User: The target is a TIGR02301 family protein from Chromatiaceae: MRRIGLAAGLLLAAALAQAEPLDEQTGQLLVNAVEAAYALDLFNSRCRSDQSGRRTDNLNKELVSRFRMTVLDVQDDLFPEGYYRDAQARMQRDFLARLRAMGGCDGAKQARLRDELTRRYDTAMGEIAARP
The starting antibody Fv is: VH: EVKLHQSGAELVNPGASVKISCKAPGYSSTKNSMEWVKQRPGHGLEWIGEILLGSGETNYNEKFKDKATFTADTSSNTAYMQLSSLTSDDSAVYYCAKGRAQYWGQGTTVTVSS VL: DIELTQSPSSMYASLGERVTITCKASQDIKYELNWFQQKPGKSPKTLIYHSAISQDGVPSRFSGSGSGQDYSLIISSLEFEDMGIYYCLQTYDFPYTFGGGTKLELK

Predicted starting complex, target first:
């Protein structure tokens, strides 16, 4: 007589139900897109007298449509600062330091910085649109 | 849903201070700030300010900078608001909120006796 | 400070009626506007954030719209439990500020 007793008391530990974060790859894409939009908008504001914020606004519409998240939600939830105003302050600080190192707006134009920032933004938007 | 739990009602004397708490669940470490709001009948709602639970950094509405003091205990995910030099004008319901006012606590009634 | 002018301040409506409440900001607030409901003796419940995004668990009859300075909350078909006071709140700039409220009552 052999006892093969697997008393599988499946305790359904109620996982504390919280919204799972996006998978890590998608989360990184959203962070990259927000940074790309911010940098291009800041270049246009500082060096081209264009304070529209159009790239961030366009990204925001895509994020709301596809993920039900705003750009501010991404900054609050997915950026290491954990707070949108600190994330924005860091992005601004990093961009302005880069601009200064290039010799200001004139140096950045000679280095074709706007073309680089535009490519980053367009690539990021394409990667978001390609997500299933 | 983020559930915010506030400390209970307070009955206090004029000139005293009171400290109320708001605890967020530990899994809500995103949306780092905790916000405070005052509601009185006939005066609507007023944003008092916010505190960042991780860093303790604060942003006050200028109207309340000499009335309210925010502190936080990061280990318990709890924010505190102290109201000082209480007068009858401070009698109100005080709410905490999170996520740019997406989530609200149940409120804490403060009554300043005469 | 950004001022929010909410209209109407009070209204009566019948069950099943479409209700529209408006909120006008003193400047462009770039969709950073929430709508919340408060029933007597209860805490606020946010219905809509960022102008048009419904919070989880909010009935589909509630919707928000607007841009720039002009925003609306719409209840497509009023139900008995919708009585209460509705507020708008801007979260564009410090200090955050509230509308004066709209008291919604059944006829």
């Amino acid at each position: 007589m052999r006892r093969i007793g697997l008393a599988a008391g499946l305790l359904l530990a109620a996982a504390l139900a919280q919204a799972e974060p996006l998978d890590e790859q998608t989360g990184q894409l959203l962070v990259n897109a927000v940074e790309a939009a911010y940098a291009l908008d800041l270049f246009n504001s500082r060096c081209r007298s264009d304070q529209s914020g159009r790239r961030t606004d366009n990204l925001n519409k895509e994020l709301v449509s596809r993920f039900r998240m705003t750009v501010l939600d991404v900054q609050d939830d997915l950026f290491p600062e954990g707070y949108y105003r600190d994330a924005q302050a860091r992005m601004q600080r990093d961009f302005l330091a880069r601009l200064r190192a290039m010799g200001g707006c004139d140096g950045a134009k000679q280095a074709r910085l706007r073309d680089e920032l535009t490519r980053r933004y367009d690539t990021a938007m394409g990667e978001i649109a390609a997500r299933p | 849903e983020v559930k915010l739990h506030q400390s209970g009602a307070e009955l206090v004397n004029p000139g005293a201070s009171v400290k109320i708490s708001c605890k967020a669940p530990g899994y809500s470490s995103t949306k780092n700030s905790m916000e405070w709001v005052k509601q009185r009948p006939g005066h609507g709602l007023e944003w008092i300010g916010e505190i960042l639970l991780g860093s303790g950094e604060t942003n006050y509405n200028e109207k309340f900078k000499d009335k309210a003091t925010f502190t936080a205990d990061t280990s318990s995910n709890t924010a505190y608001m102290q109201l000082s030099s209480l007068t009858s004008d401070d009698s109100a319901v005080y709410y905490c909120a999170k996520g740019r006012a997406q989530y609200w606590g149940q409120g804490t009634t403060v009554t300043v006796s005469s | 400070d950004i001022e929010l002018t909410q209209s109407p301040s009070s209204m009566y409506a019948s069950l099943g009626e479409r209700v529209t409440i408006t909120c006008k900001a003193s400047q462009d607030i770039k969709y950073e506007l929430n709508w919340f409901q408060q029933k007597p003796g209860k805490s606020p419940k946010t219905l809509i954030y960022h102008s048009a995004i419904s919070q989880d668990g909010v009935p589909s009859r509630f919707s928000g719209s607007g841009s720039g300075q002009d925003y609306s909350l719409i209840i497509s078909s009023l139900e008995f439990e919708d009585m209460g006071i509705y507020y708008c709140l801007q979260t564009y700039d410090f200090p955050y500020t509230f509308g004066g409220g709209t008291k919604l009552e059944l006829k």
Where do they meet?

Advisor: The site includes the target's acidic Asp73, Asp76 and Asp77, nonpolar Val64 and Leu72, and a loop carrying Tyr83. Antibody numbering runs sequentially along each chain. All structures and outcomes here are computational predictions, with nothing measured. Each mutant is compared with the baseline, the best design so far.

User: What do heavy-chain S33A and light-chain F94L do?

Advisor: The predicted effect is positive, making this the baseline. Heavy-chain Ala33 lies against target Tyr83 as serine does, and light-chain Leu94 takes over phenylalanine's contact with target Arg85. Elsewhere, light-chain Lys30 gains a salt bridge to target Asp57 and a hydrogen bond to the target's Ser52 backbone. Neither mutation can be credited alone.

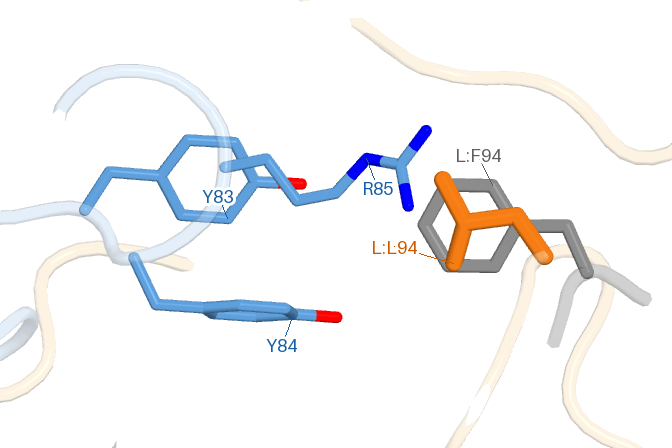
Light-chain F94L near target Tyr83, Tyr84 and Arg85, with the old side chain gray, the new one orange and target residues blue. The close-ups each come from a single predicted structure, whose polar contacts are dashed; the text counts only contacts that most of the models share.

User: And heavy-chain E50Y with light-chain Y96N?

Advisor: The predicted effect is strongly negative, and no reliable pose emerges. In the baseline, heavy-chain Glu50 hydrogen-bonds to target Tyr83, and light-chain Tyr96 to target Tyr84. A bulky ring at the former and a shorter side chain at the latter may disrupt those bonds.

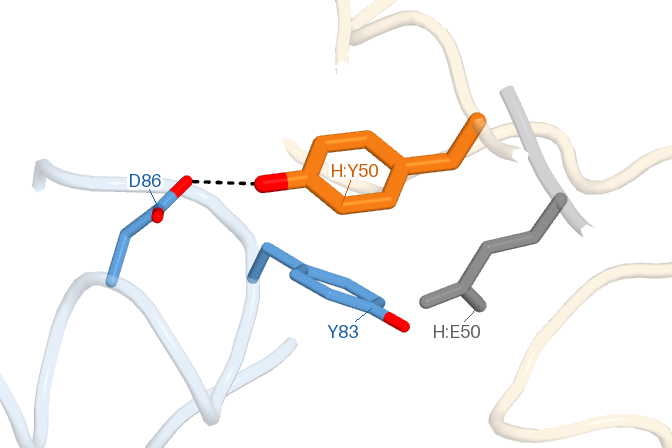
Heavy-chain E50Y beside target Tyr83 and Asp86.

User: What if E50Y accompanies R100N in the heavy chain?

Advisor: Again the predicted effect is strongly negative, with placement uncertain. Heavy-chain Arg100 normally rests on target Leu72 and Tyr84 and forms salt bridges with Asp73 and Asp76. Asparagine lacks its reach and charge, though E50Y could also be responsible.

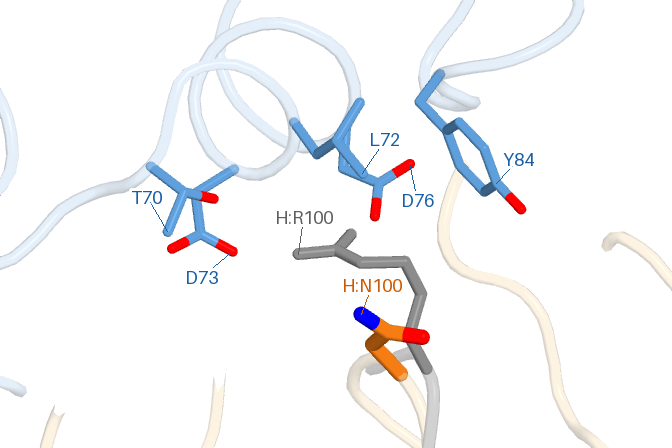
Heavy-chain R100N laid onto the earlier pose, near target Leu72, Asp73, Asp76 and Tyr84.

User: How about heavy-chain L52I and light-chain Y49T?

Advisor: They have a large negative predicted effect. Heavy-chain Ile52 keeps leucine's contact with target Tyr83, but light-chain Thr49 loses tyrosine's hydrogen bond to the target's Arg68 backbone, probably being too short. Heavy-chain Thr30 also leaves target Asp77.

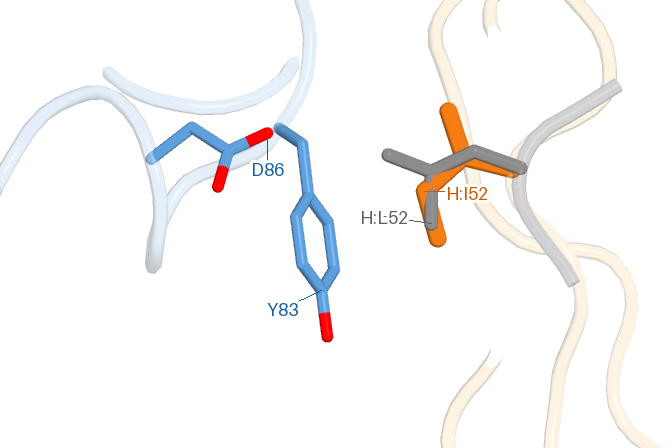
Heavy-chain L52I near target Tyr83 and Asp86.

User: What about heavy-chain L52V with light-chain D93S and L94F?

Advisor: This mutant becomes the baseline, with a positive predicted effect. Heavy-chain Val52 still meets target Tyr83, and the restored light-chain Phe94 meets target Arg85. Light-chain Ser93 gives up aspartate's salt bridge to Arg85, while light-chain Tyr49 gains a hydrogen bond to target Asp73. That salt bridge seems dispensable, but the source of the gain is unclear.

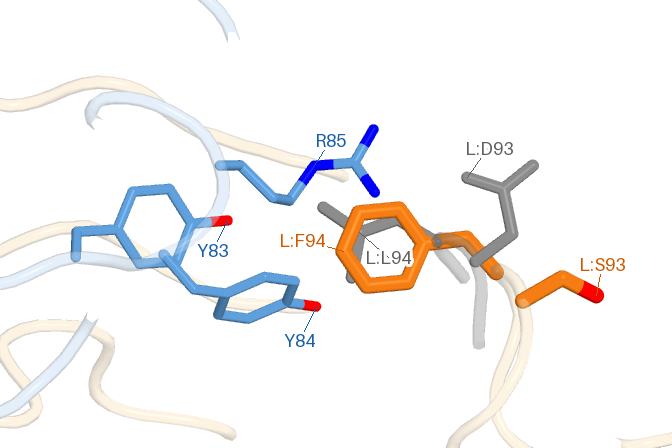
Light-chain L94F and D93S near target Tyr83, Tyr84 and Arg85.

User: How do heavy-chain G99K and light-chain E32Y fare?

Advisor: Their predicted effect is negative. Unlike glycine, heavy-chain Lys99 reaches target Asp73 and Asp77, and light-chain Tyr32 sits against target Leu72, which glutamate only grazes. However, heavy-chain Lys31 loses its salt bridge to Asp73, and heavy-chain Thr30 leaves Asp77. The new lysine may be displacing existing partners.

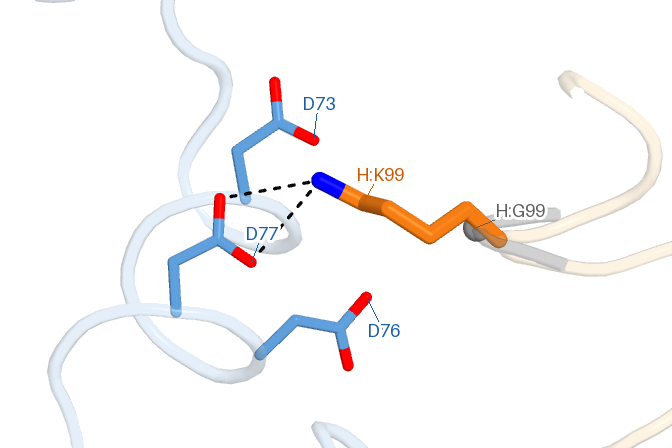
Heavy-chain G99K near target Asp73, Asp76 and Asp77.

User: And heavy-chain V52T with light-chain I53T and S54H?

Advisor: The predicted effect is sharply negative, leaving no trustworthy pose. The threonines put hydroxyls where heavy-chain Val52 touches target Tyr83 and light-chain Ile53 touches target Val64, possibly spoiling nonpolar contacts. Histidine adds bulk where light-chain Ser54 makes a backbone hydrogen bond with target Arg68.

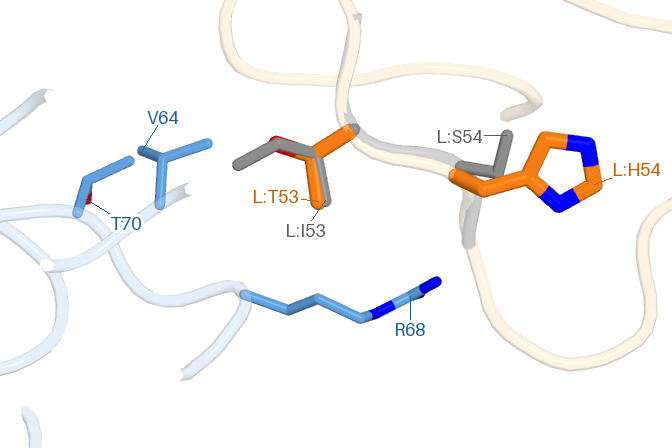
Light-chain S54H and I53T laid onto the earlier pose, near target Val64, Arg68 and Thr70.

User: What happens with heavy-chain R100K and light-chain S54I?

Advisor: The predicted effect is negative. Heavy-chain Lys100 loses the salt bridges to target Asp73 and Asp76 and only brushes Leu72 and Tyr84. Light-chain Ile54 keeps the backbone bond with target Arg68 and adds contact with Ala17. This suggests that charge alone cannot replace arginine's broad, flat guanidinium group.

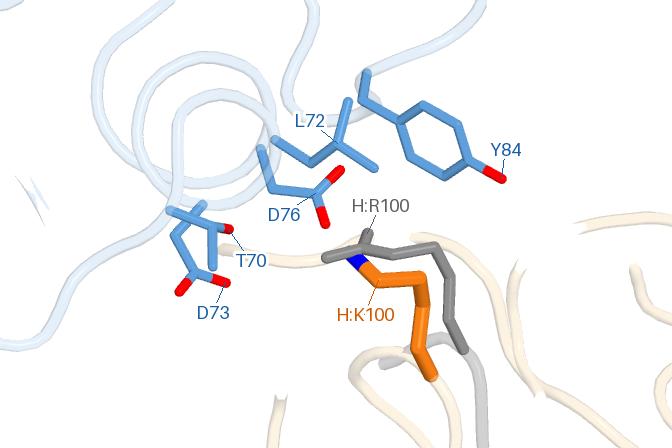
Heavy-chain R100K near target Leu72, Asp73, Asp76 and Tyr84.

User: What about E32Y with A52V, both in the light chain?

Advisor: Here the predicted effect is positive, and the baseline takes both mutations. Light-chain Tyr32 settles against target Leu72, a plausible fit for an aromatic ring, while light-chain Val52 just reaches target Val64. Light-chain Tyr31 and Tyr49 gain contacts with target Lys61 and Thr70, respectively, though heavy-chain Arg100 leaves target Tyr84. In hindsight, G99K looks the likelier liability in the earlier E32Y mutant.

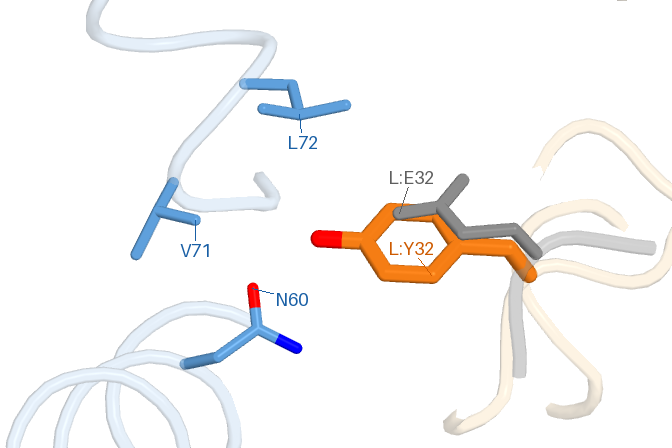
Light-chain E32Y near target Asn60, Val71 and Leu72.

User: And light-chain K30G with Y49L?

Advisor: The predicted effect is heavily negative, and the pose cannot be placed with confidence. Glycine cannot reproduce light-chain Lys30's salt bridge to target Asp57, and leucine lacks the hydroxyl that light-chain Tyr49 offers target Asp73. Either loss could matter.

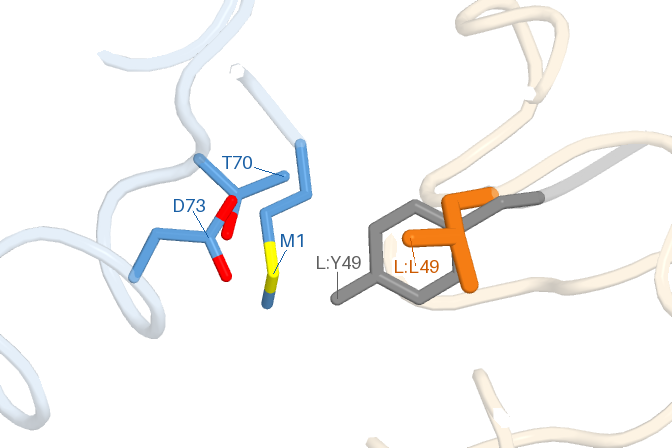
Light-chain Y49L with target Met1, Thr70 and Asp73.

User: How about heavy-chain T30I and light-chain Y49H?

Advisor: A large negative effect is predicted. Heavy-chain Ile30 loses threonine's contact with target Asp77, and neighboring Lys31 loses its salt bridges to target Asp73 and Asp77. Light-chain His49 only skims target Thr70 and Asp73. Like threonine and leucine there, it may lack tyrosine's reach.

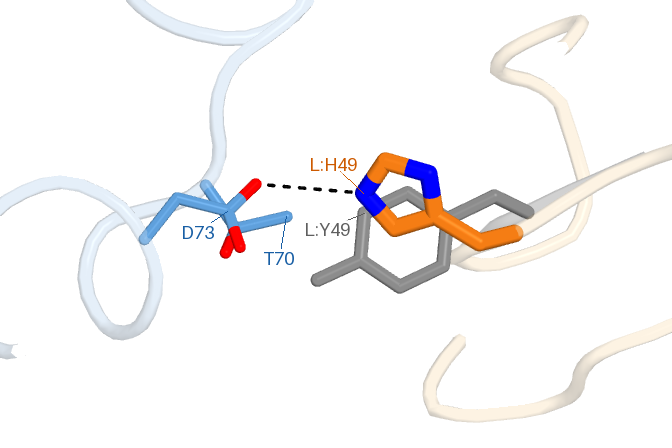
Light-chain Y49H beside target Thr70 and Asp73.

User: What do light-chain Y31L and H50N do?

Advisor: Their predicted effect is strongly negative. Light-chain Leu31 makes only glancing contact with target Lys61, where tyrosine fits closely. Light-chain Asn50 trades histidine's hydrogen bond to target Asn60 for bonds to Thr70 and Asp73. Meanwhile, light-chain Ile53 leaves target Val64, and light-chain Asp56 loses its salt bridge to target Arg68. The new bonds apparently cannot offset these losses.

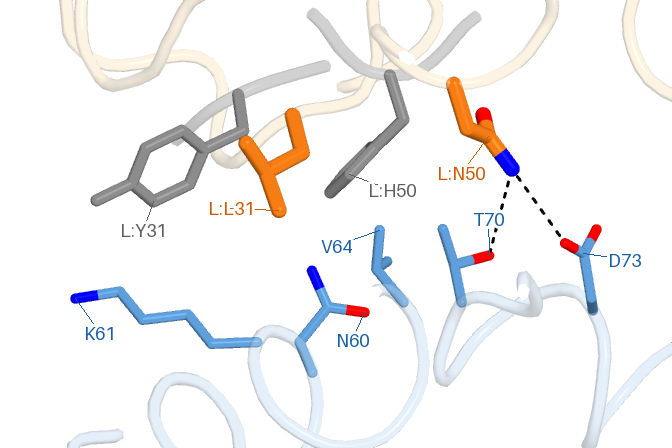
Light-chain H50N and Y31L near target Asn60, Lys61, Val64, Thr70 and Asp73.

User: And heavy-chain R100W with light-chain S54R?

Advisor: The predicted effect is very negative, with no dependable pose. Tryptophan cannot make heavy-chain Arg100's salt bridges to target Asp73 and Asp76, and light-chain Arg54 might repel target Arg68.

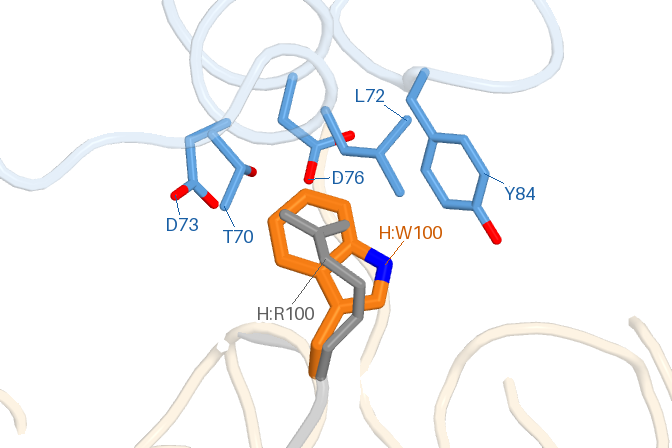
Heavy-chain R100W laid onto the earlier pose, near target Leu72, Asp73, Asp76 and Tyr84.

User: What about heavy-chain E57R with light-chain Y32R and Y96F?

Advisor: Together they have a large negative predicted effect. Heavy-chain Arg57 turns a like-charge encounter with target Asp86 into a salt bridge, but loses contact with Tyr83. Light-chain Arg32 stays on target Leu72 and pairs with Asp73 and Asp76, while light-chain Phe96 loses a faint contact with target Tyr84. The pose shifts, breaking heavy-chain Asn59's hydrogen bond to Tyr83 and light-chain Tyr31's contact with target Lys61. The added salt bridges may come at the expense of overall fit.

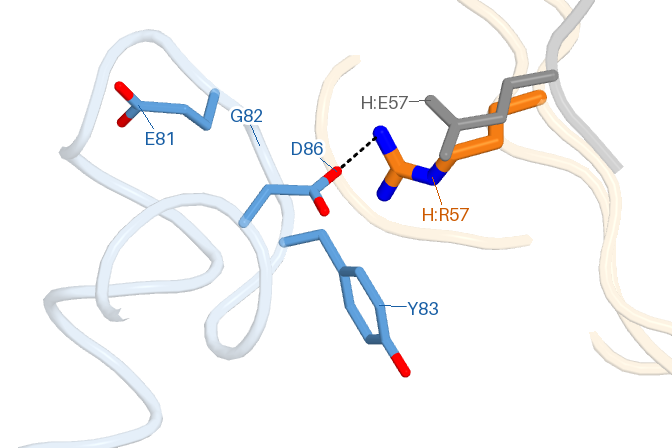
Heavy-chain E57R, with the old binder laid onto the new pose, near target Glu81, Gly82, Tyr83 and Asp86.

User: And heavy-chain E57D with light-chain S54W and D56Q?

Advisor: The predicted effect is steeply negative. Heavy-chain Asp57 remains near the like-charged target Asp86 yet loses Tyr83, as arginine does, so glutamate's contact with that ring may matter. Light-chain Trp54 loses the backbone bond with target Arg68, and light-chain Gln56 exchanges the Arg68 salt bridge for contact with target Gln18.

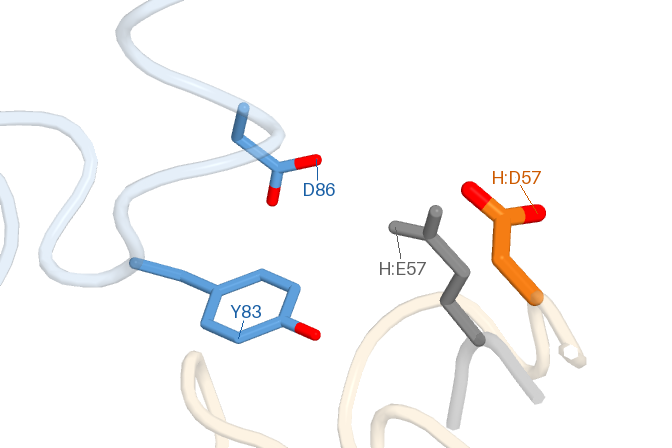
Heavy-chain E57D near target Tyr83 and Asp86.

User: How do heavy-chain R100Y and light-chain S54P fare?

Advisor: The prediction is a strongly negative effect. Heavy-chain Tyr100 hydrogen-bonds to target Asp76 and touches Tyr84, but loses the salt bridges and Leu72. Heavy-chain Ala33 also leaves target Tyr83. Light-chain Pro54 retains the backbone bond with target Arg68, so losing arginine is the more evident explanation.

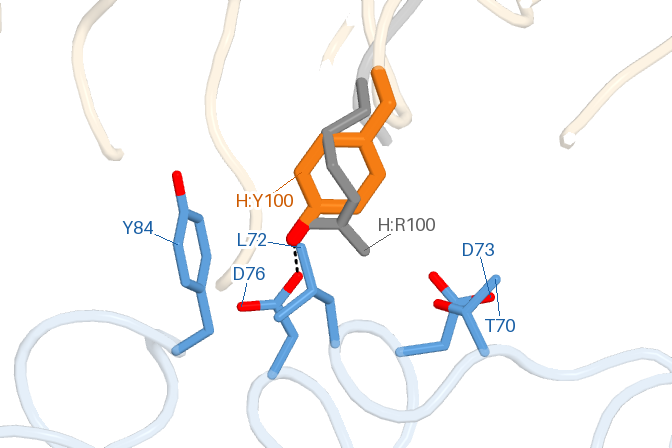
Heavy-chain R100Y near target Leu72, Asp73, Asp76 and Tyr84.

User: Which design is best overall?

Advisor: The baseline carrying heavy-chain S33A and L52V and light-chain E32Y, A52V and D93S. Its predicted effect relative to the start is strongly positive, and its interface is modelled confidently.
Its sequence is: VH: EVKLHQSGAELVNPGASVKISCKAPGYSSTKNAMEWVKQRPGHGLEWIGEIVLGSGETNYNEKFKDKATFTADTSSNTAYMQLSSLTSDDSAVYYCAKGRAQYWGQGTTVTVSS VL: DIELTQSPSSMYASLGERVTITCKASQDIKYYLNWFQQKPGKSPKTLIYHSVISQDGVPSRFSGSGSGQDYSLIISSLEFEDMGIYYCLQTYSFPYTFGGGTKLELK

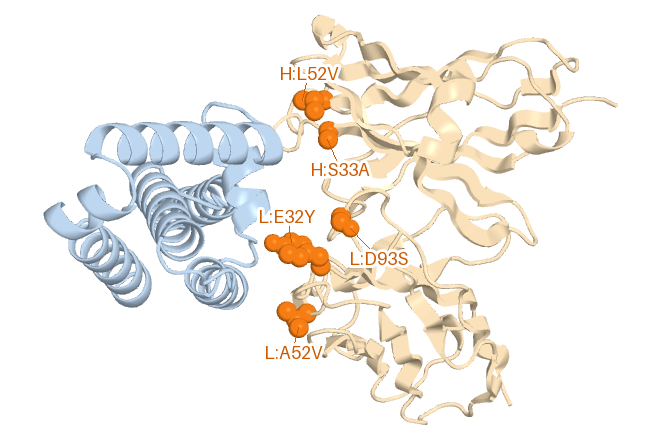
The final complex, with the target pale blue, the binder pale orange and side chains that differ from the start as orange spheres.

User: What does this target want from a binder?

Advisor: The predictions favor heavy-chain Arg100 and Lys31 against the target's Asp73, Asp76 and Asp77 patch. Around target Tyr83, they favor small nonpolar heavy-chain Ala33 and Val52, hydrogen bonds from heavy-chain Glu50 and Asn59, and contact from heavy-chain Glu57.

In the light chain, they favor Tyr31, Tyr32 and Tyr49 against target Lys61, Leu72 and Thr70/Asp73, respectively. Light-chain His50 supplies a hydrogen bond to target Asn60, and light-chain Ile53 a nonpolar partner for Val64. Opposite charges complete the fit: light-chain Lys30 with target Asp57, and light-chain Asp56 with target Arg68.

The predictions disfavor replacing heavy-chain Arg100 or Glu50, shortening light-chain Tyr49, and adding charges that displace existing contacts. Because every mutant combines mutations, these single-position preferences remain inferences.